# Side-chain changes at an antibody interface with TraK

How can an antibody grip a surface where charged side chains, exposed backbone and small nonpolar patches lie side by side? Charges need partners, buried polar groups need hydrogen bonds, and nonpolar patches need a close fit. This site on the TraK protein of Candidatus Regiella insecticola poses all three problems. The structures and outcomes here are computed rather than measured, and real binding may differ.

Target sequence: MPESYAQADLTQSHASAPTGLTMTAEQAWVGDALRVIRYQVRNPNAYSVRVTEPDFWQPGIRAVMFTQPVKHLLPGATLSLYITTGRE

Starting antibody Fv: VH: EVQLLESGGGLVQPGGSLRLSCAASGFTFSTAWIAWVRQAPGKGLEWVSRIYISDGDTHYADSVKGRFTISRDNSKNTLYLQMNSLRAEDTAVYYCAGGTDYYYGGEPYLEGGFFEHWGQGTLVTVSS VL: DIQMTQSPSSLSASVGDRVTITCRASQSIDEYLAWYQQKPGKAPKLLIYKASSLHTGVPSRFSGSGSGTEFSLTISGLQPDDFATYYCQQVFSMPLTFGQGTKVEIK

A model of the two together, with the target as the first chain:
Amino acid sequence: MPESYAQADLTQSHASAPTGLTMTAEQAWVGDALRVIRYQVRNPNAYSVRVTEPDFWQPGIRAVMFTQPVKHLLPGATLSLYITTGRE
Amino acid sequence: EVQLLESGGGLVQPGGSLRLSCAASGFTFSTAWIAWVRQAPGKGLEWVSRIYISDGDTHYADSVKGRFTISRDNSKNTLYLQMNSLRAEDTAVYYCAGGTDYYYGGEPYLEGGFFEHWGQGTLVTVSS
Amino acid sequence: DIQMTQSPSSLSASVGDRVTITCRASQSIDEYLAWYQQKPGKAPKLLIYKASSLHTGVPSRFSGSGSGTEFSLTISGLQPDDFATYYCQQVFSMPLTFGQGTKVEIK
Repeated sequence: MPESYAQADLTQSHASAPTGLTMTAEQAWVGDALRVIRYQVRNPNAYSVRVTEPDFWQPGIRAVMFTQPVKHLLPGATLSLYITTGRE
Repeated sequence: EVQLLESGGGLVQPGGSLRLSCAASGFTFSTAWIAWVRQAPGKGLEWVSRIYISDGDTHYADSVKGRFTISRDNSKNTLYLQMNSLRAEDTAVYYCAGGTDYYYGGEPYLEGGFFEHWGQGTLVTVSS
Repeated sequence: DIQMTQSPSSLSASVGDRVTITCRASQSIDEYLAWYQQKPGKAPKLLIYKASSLHTGVPSRFSGSGSGTEFSLTISGLQPDDFATYYCQQVFSMPLTFGQGTKVEIK
């Protein structure tokens, strides 16, 4: 994380997964203007789900970043991603 | 180094039961997936079952549903396959096989499905 | 279920030959195919994942290609260590399925 960020609790995590995937907040950081939360996204289905970063966008989100360049979540697969929001 | 070690194979009569174990070491067990794959003598590979260690989610091949149960003991890094109502066609070498996360920047990433690591196998013979 | 069909079922080749094995999926699996090598009495060994990515420690004479429904494994300059049975496997959808295998024998 950038030098100016501090770890924060997860009580303010607000993101939700696209339909058919599950999403769990893992860790949060807050800086002067922004909050960054790392999520684990899992595909619990028996089939693959195509994913792109825009699929996770919602009003209030400023950035979505996959930790890996993936096109699909295979059955049972997980992916970590970062979501940036405003601190307020 | 990742190691998978199967045990519990043997000779059993039709209708009998057997429990296989797979001891895992050398990777993060709680973020792994592990499967049983079997191979009848002189035949090809057949996927039997898979469990995701983190949440215990399980899947089974139709040929074994209702008869086999995959389970885990995370405190012992051990996977089990309980096999009930065994039939002659269950005769095979049973492998445990699994994958670990891909890493980028130190973060776990699980693609699923690719059997990167294999045990040596344990033979199950179902015969009268 | 996604069926995987390999061809040929067996082949005979000489040291130094180029050998190609094909694998067809009954429906698209994008690039999510693996190739395994198995020698008699031994566990399978991962050669190729994601259709074309070489697994760690696998010699560069092995290569994989394809996407969608048609895939191939090529061994360029066959060595004595390469006489084995080869399996393809899809990981795109449950149940996970293997091809029936291709036995490569020395001529």

H: and L: mark the antibody's heavy and light chains, and target residues have no prefix. Numbering is sequential along each chain. Each step is made on, and compared with, the baseline, the best design so far.

## L:Asp30Thr + L:Phe92Asn

What's the binding verdict on L:Asp30Thr + L:Phe92Asn? Unfavorable: predicted binding is much weaker.

In the baseline, L:Asp30 in CDR-L1 forms a salt bridge with Lys71 and rests against His72. L:Phe92 in CDR-L3 lies against Ser48 and His72, with its backbone hydrogen-bonded to Ser48. The variant cannot be placed reliably on the target, perhaps because a charge and an aromatic surface vanish together.

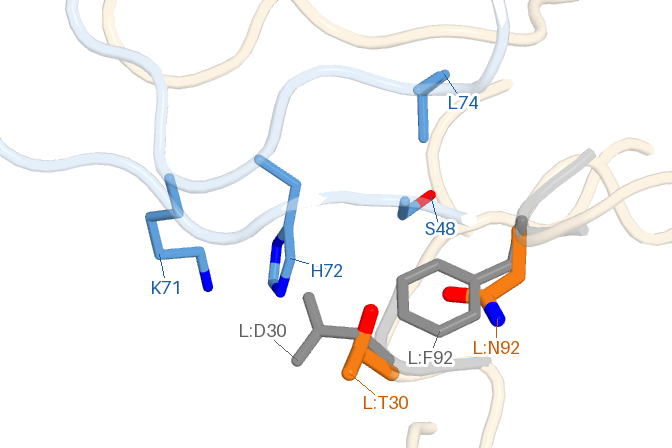
L:Asp30Thr + L:Phe92Asn is overlaid on the baseline pose, with old side chains gray, new ones orange, and target Ser48, Lys71, His72 and Leu74 blue. The close-ups each come from a single predicted structure, whose polar contacts are dashed; a bond that most other predictions lack is treated as absent in the text.

## H:Arg50Leu + L:Asp30Ser

Should H:Arg50Leu + L:Asp30Ser be avoided? Yes, predicted binding drops sharply.

H:Arg50 in CDR-H2 hydrogen-bonds to the backbone of Pro75, which a leucine side chain cannot do. Serine likewise cannot keep the salt bridge to Lys71. No dependable pose emerges, and either loss could be responsible.

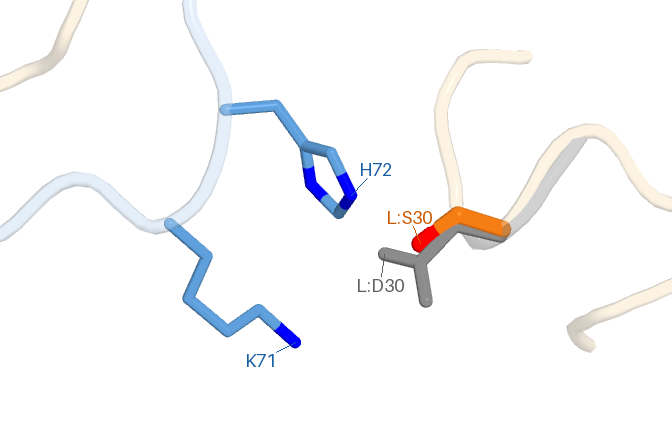
L:Asp30Ser is overlaid on the baseline pose beside Lys71 and His72.

## H:Arg50Gln + H:Gly112Leu

What does H:Arg50Gln + H:Gly112Leu do to binding? It is predicted to weaken it.

The shorter glutamine loses the bond to Pro75 and finds no lasting partner. In CDR-H3, H:Gly112 only grazes Leu74 and Ala77, whereas leucine settles against Ala77. Elsewhere, the H:Pro108 backbone gains a hydrogen bond to Gln68, and H:Glu107 loses one to Tyr82. The losses seem to outweigh the gains.

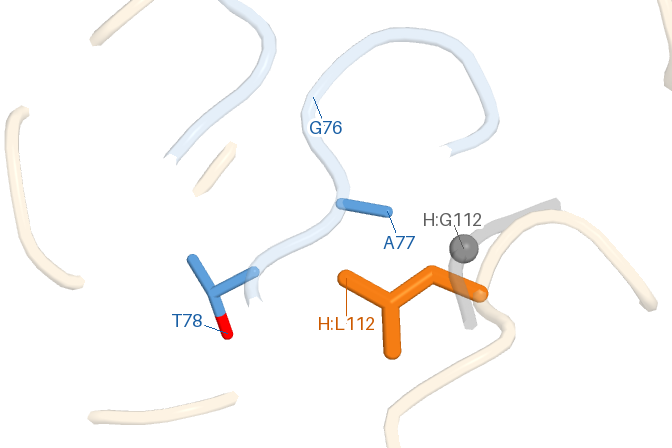
H:Gly112Leu is shown with Gly76, Ala77 and Thr78.

## H:Arg50Tyr + L:Phe92Asn

What's the verdict on H:Arg50Tyr + L:Phe92Asn? Unfavorable: much weaker binding is expected.

Tyrosine can donate a hydrogen bond, but its rigid ring may not reach Pro75 as arginine does. Asparagine offers Ser48 and His72 less surface than phenylalanine. With no trustworthy pose, both explanations remain inferences.

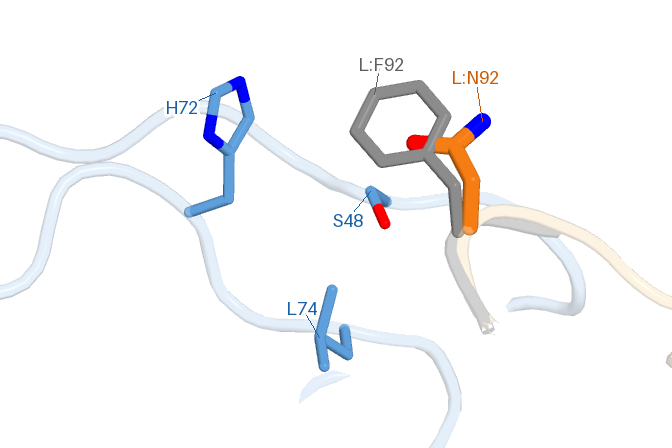
L:Phe92Asn is overlaid on the baseline pose near Ser48, His72 and Leu74.

## H:Leu110Ile + L:Met94Leu

Should H:Leu110Ile + L:Met94Leu be avoided? No, it boosts predicted binding, and both changes enter the baseline.

H:Ile110 in CDR-H3 keeps the backbone hydrogen bond to Thr78. L:Leu94 in CDR-L3 keeps the backbone bond to Ala46 and still nestles against Ala46 and Pro75. A subtly better nonpolar fit is plausible, but the unchanged contacts do not explain the gain.

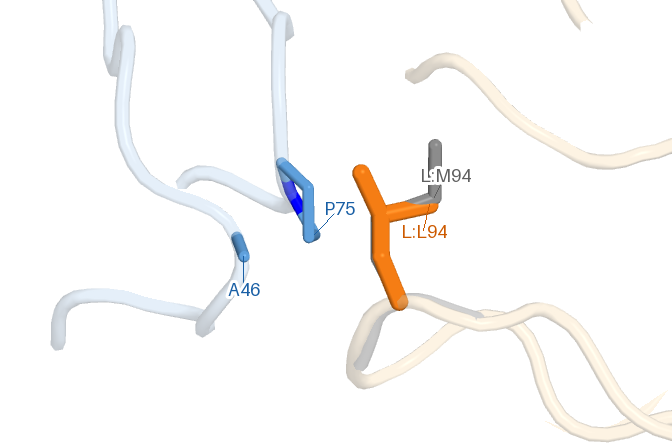
L:Met94Leu is shown with Ala46 and Pro75.

## H:Pro108Gly + L:Tyr32Glu

What does H:Pro108Gly + L:Tyr32Glu do to binding? It weakens modelled binding.

H:Pro108 only brushes Gln68, while glycine makes a backbone hydrogen bond with Ser80, and neighbouring H:Tyr109 gains contact with Ala77. In CDR-L1, glutamate preserves the tyrosine's hydrogen bond to His72 and its contact with His72 and Leu74. However, L:Asp30 loses its salt bridge to Lys71. That loss, a charge beside nonpolar Leu74, or a floppier CDR-H3 could account for the decline.

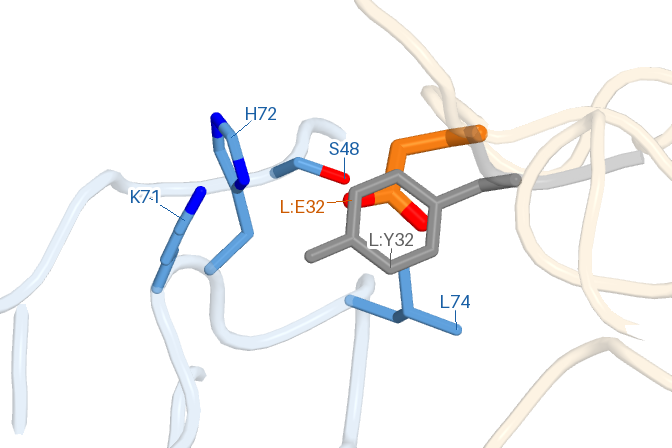
L:Tyr32Glu is shown with Ser48, Lys71, His72 and Leu74.

## H:Tyr109Pro + L:Leu94Met

What's the binding verdict on H:Tyr109Pro + L:Leu94Met? Unfavorable: computed binding is far weaker.

No reliable pose is found. Methionine merely restores the starting residue beside Ala46 and Pro75, so proline is the likelier cause of so large a fall. It removes the ring that lies against Gln68 and restricts the CDR-H3 backbone.

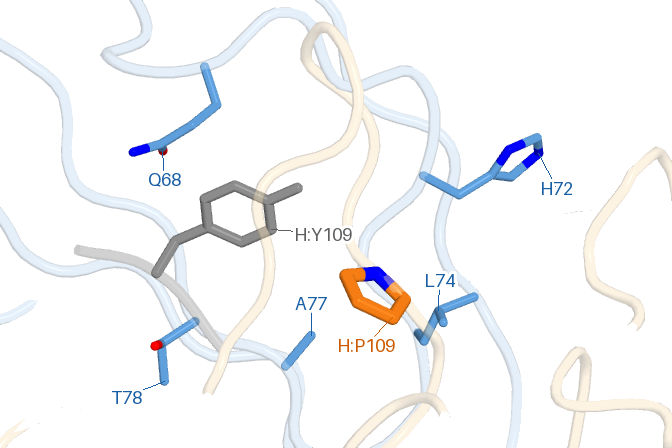
H:Tyr109Pro is overlaid on the baseline pose with Gln68, His72, Leu74, Ala77 and Thr78.

## H:Ile110Pro + L:Tyr32Glu

Should H:Ile110Pro + L:Tyr32Glu be avoided? Yes, binding is predicted to fall steeply.

H:Ile110 pairs its backbone with that of Thr78, and proline, which has no amide hydrogen, may disrupt the pairing. L:Glu32 still contacts His72 and Leu74 when combined with H:Pro108Gly, but here the whole pose is uncertain, which suggests that proline adds harm of its own.

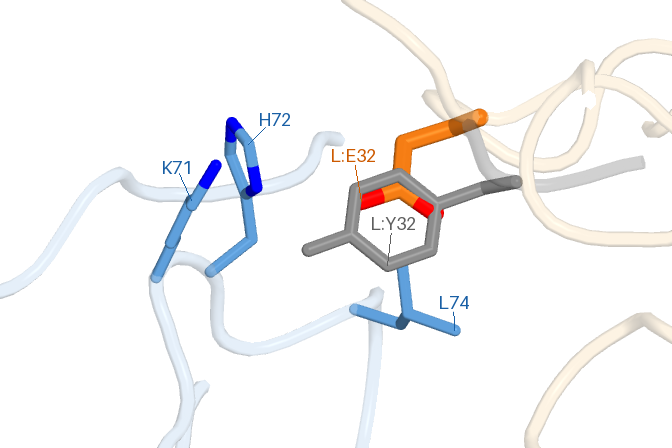
L:Tyr32Glu is shown with Lys71, His72 and Leu74.

## L:Tyr32Asp + L:Leu94Val

What does L:Tyr32Asp + L:Leu94Val do to binding? It greatly weakens predicted binding.

Aspartate puts a short, charged group where a ring covers His72 and Leu74. Valine has less reach than leucine toward Ala46 and Pro75. Both patches may be left poorly covered, though the pose is too uncertain to confirm it.

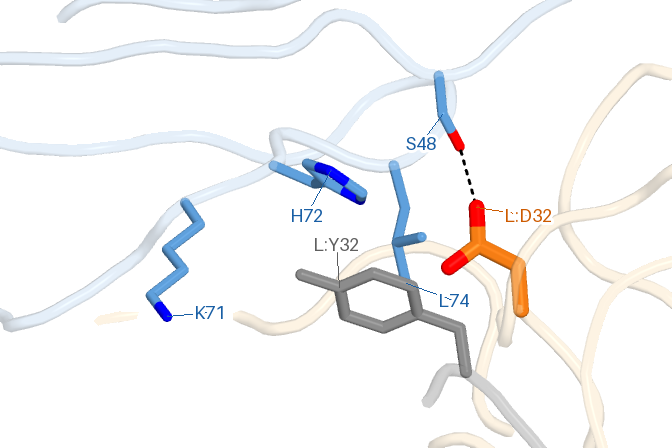
L:Tyr32Asp is shown with Ser48, Lys71, His72 and Leu74.

## H:Arg50Leu + H:Tyr109Ser

What's the verdict on H:Arg50Leu + H:Tyr109Ser? Unfavorable: far weaker binding is expected.

Leucine gives up the hydrogen bond to Pro75, and serine offers little in place of the ring against Gln68. Weakening two heavy-chain loops at once may be why no convincing complex forms.

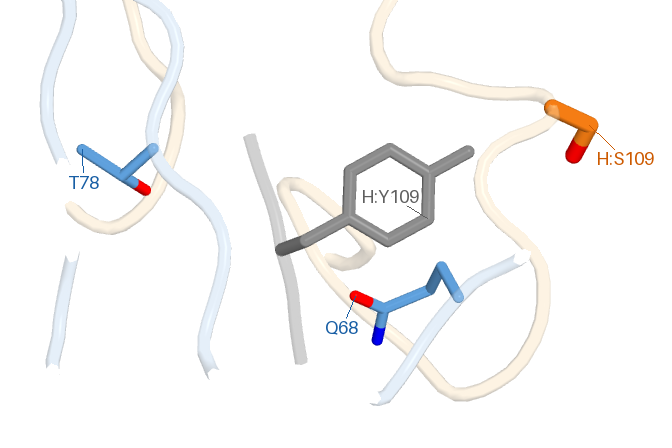
H:Tyr109Ser is overlaid on the baseline pose near Gln68 and Thr78.

## H:Gly112Ile + L:Ser93Val

Should H:Gly112Ile + L:Ser93Val be avoided? No, predicted binding improves, and both changes join the baseline.

Where glycine just skims Leu74, H:Ile112 presses against Gly76 and Ala77, small residues that leave room for a nonpolar side chain. The H:Pro108 backbone also gains a hydrogen bond to Gln68. In CDR-L3, L:Val93 remains at the fringe of Ala46 and Pro75 and loses serine's faint touch on Tyr47.

The new packing is the likelier source of the gain, although neither change is tested alone. If so, the earlier setback with H:Gly112Leu may reflect the accompanying loss of H:Arg50, or leucine's different shape.

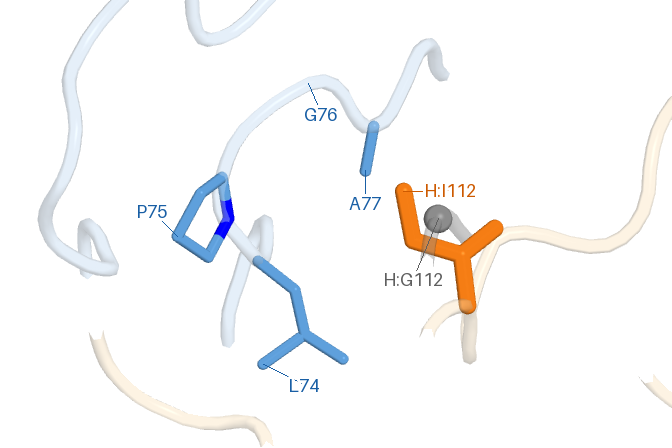
H:Gly112Ile is shown with Leu74, Pro75, Gly76 and Ala77.

## H:Ile53His + H:Phe114Asn

What does H:Ile53His + H:Phe114Asn do to binding? It weakens computed binding.

Neither position, in CDR-H2 and CDR-H3 respectively, holds a lasting target contact before or after. H:Glu107 gains a hydrogen bond and packing with Tyr82, while H:Tyr104 loses contact with Pro69. These shifts do not clearly explain the result; the original nonpolar residues may help support the loops.

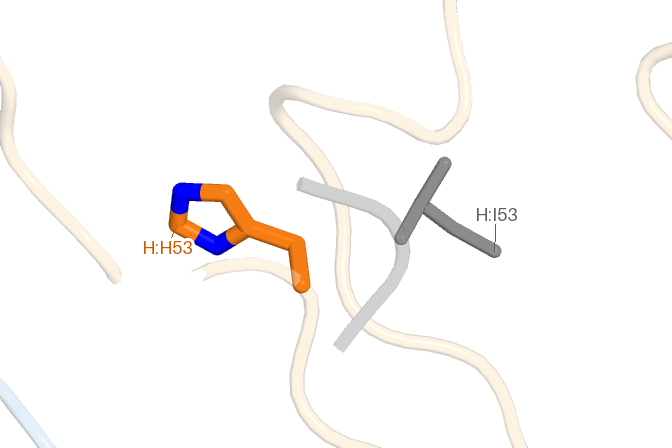
H:Ile53His is shown, with no target residue near enough to draw.

## H:Asp55Asn + L:Tyr32Asn

What's the binding verdict on H:Asp55Asn + L:Tyr32Asn? Unfavorable: predicted binding is much weaker.

H:Asp55 in CDR-H2 forms a salt bridge with Arg42, and asparagine keeps its shape but not its charge. In place of L:Tyr32, asparagine is probably too small to cover His72 and Leu74. The variant has no credible pose, and the two effects cannot be separated.

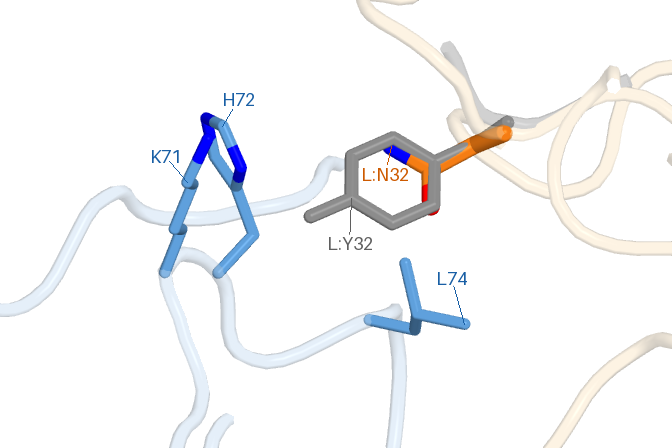
L:Tyr32Asn is shown with Lys71, His72 and Leu74.

## L:Tyr32Leu + L:Leu94Ile

Should L:Tyr32Leu + L:Leu94Ile be avoided? Yes, modelled binding drops a long way.

L:Leu32 still lies against His72 and Leu74 but loses the hydrogen bond to His72, while L:Ile94 retains the contacts with Ala46 and Pro75. The antibody also shifts. Hydrogen bonds appear from H:Asp101 to Thr78 and from L:Asp30 to His72, and L:Val91 meets Leu74. In exchange, H:Tyr104 leaves Gln68 and Pro69, and H:Glu107 loses its salt bridge to Arg38. Modest light-chain changes can apparently cost valuable heavy-chain contacts.

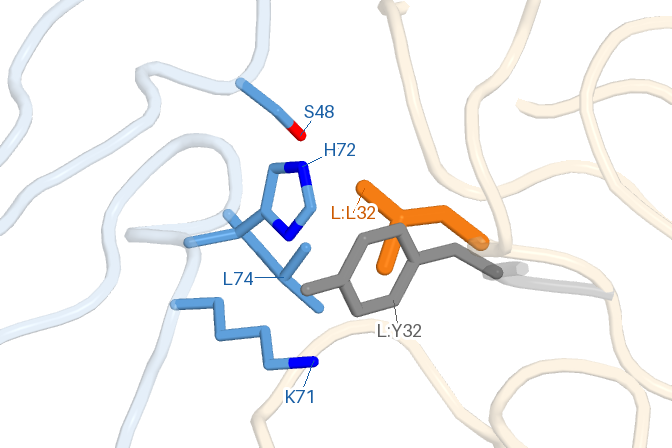
L:Tyr32Leu is shown with Ser48, Lys71, His72 and Leu74.

## H:Tyr109Pro + L:Val93Pro

What does H:Tyr109Pro + L:Val93Pro do to binding? It is predicted to weaken it severely.

In this baseline, H:Tyr109 only brushes Gln68, and L:Val93 hardly reaches Ala46 and Pro75. Such light contacts do not explain why no reliable pose remains. More probably, proline distorts one or both loops.

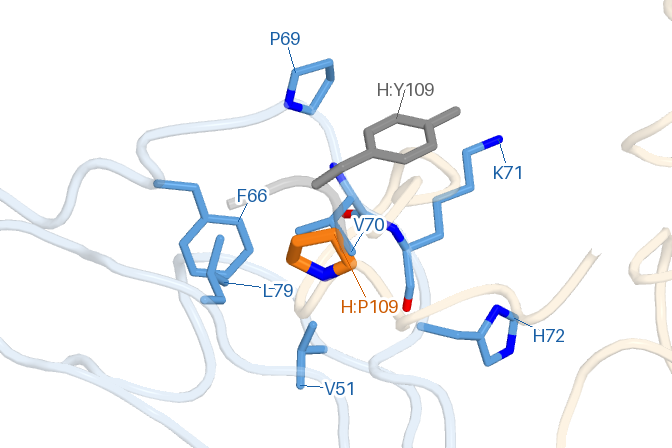
H:Tyr109Pro is overlaid on the baseline pose among target residues including Pro69, Val70, His72 and Leu79.

## What the target wants from a binder

The best design carries H:Leu110Ile + H:Gly112Ile + L:Ser93Val + L:Met94Leu. It is predicted to bind far better than the starting antibody, and its interface is modelled with moderate confidence.

Final sequence: VH: EVQLLESGGGLVQPGGSLRLSCAASGFTFSTAWIAWVRQAPGKGLEWVSRIYISDGDTHYADSVKGRFTISRDNSKNTLYLQMNSLRAEDTAVYYCAGGTDYYYGGEPYIEIGFFEHWGQGTLVTVSS VL: DIQMTQSPSSLSASVGDRVTITCRASQSIDEYLAWYQQKPGKAPKLLIYKASSLHTGVPSRFSGSGSGTEFSLTISGLQPDDFATYYCQQVFVLPLTFGQGTKVEIK

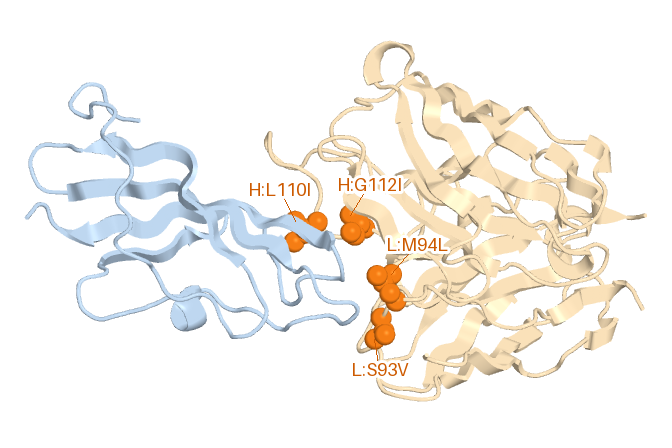
The whole final complex shows the target in pale blue, the binder in pale orange, and side chains that differ from the start as orange spheres.

The predictions favor acidic side chains opposite the target's arginines: H:Asp55 and H:Asp57 at Arg42, and H:Glu107 at Arg38. They also favor the long hydrogen-bond donor H:Arg50 at the Pro75 backbone. CDR-H3 supplies packing surface, with H:Tyr104 on Gln68 and Pro69, H:Ile110 now on Gln68, Val70 and Leu79, and H:Ile112 on Gly76 and Ala77.

On the light chain, the preferred arrangement surrounds His72 with L:Asp30, aromatic L:Phe92 and L:Tyr32, which offers both a ring and a hydrogen bond. Nonpolar L:Leu94 covers Ala46 and Pro75, while the CDR-L3 backbone bonds to Ala46 and Ser48.

Because the changes come in pairs, individual blame is uncertain. Still, the predictions disfavor every variant that replaces H:Arg50 or L:Tyr32, removes the charge of H:Asp55 or L:Asp30, takes the ring from H:Tyr109 or L:Phe92, or introduces proline into CDR-H3 or CDR-L3. They favor keeping the polar and aromatic contacts while refining the nonpolar fit around them.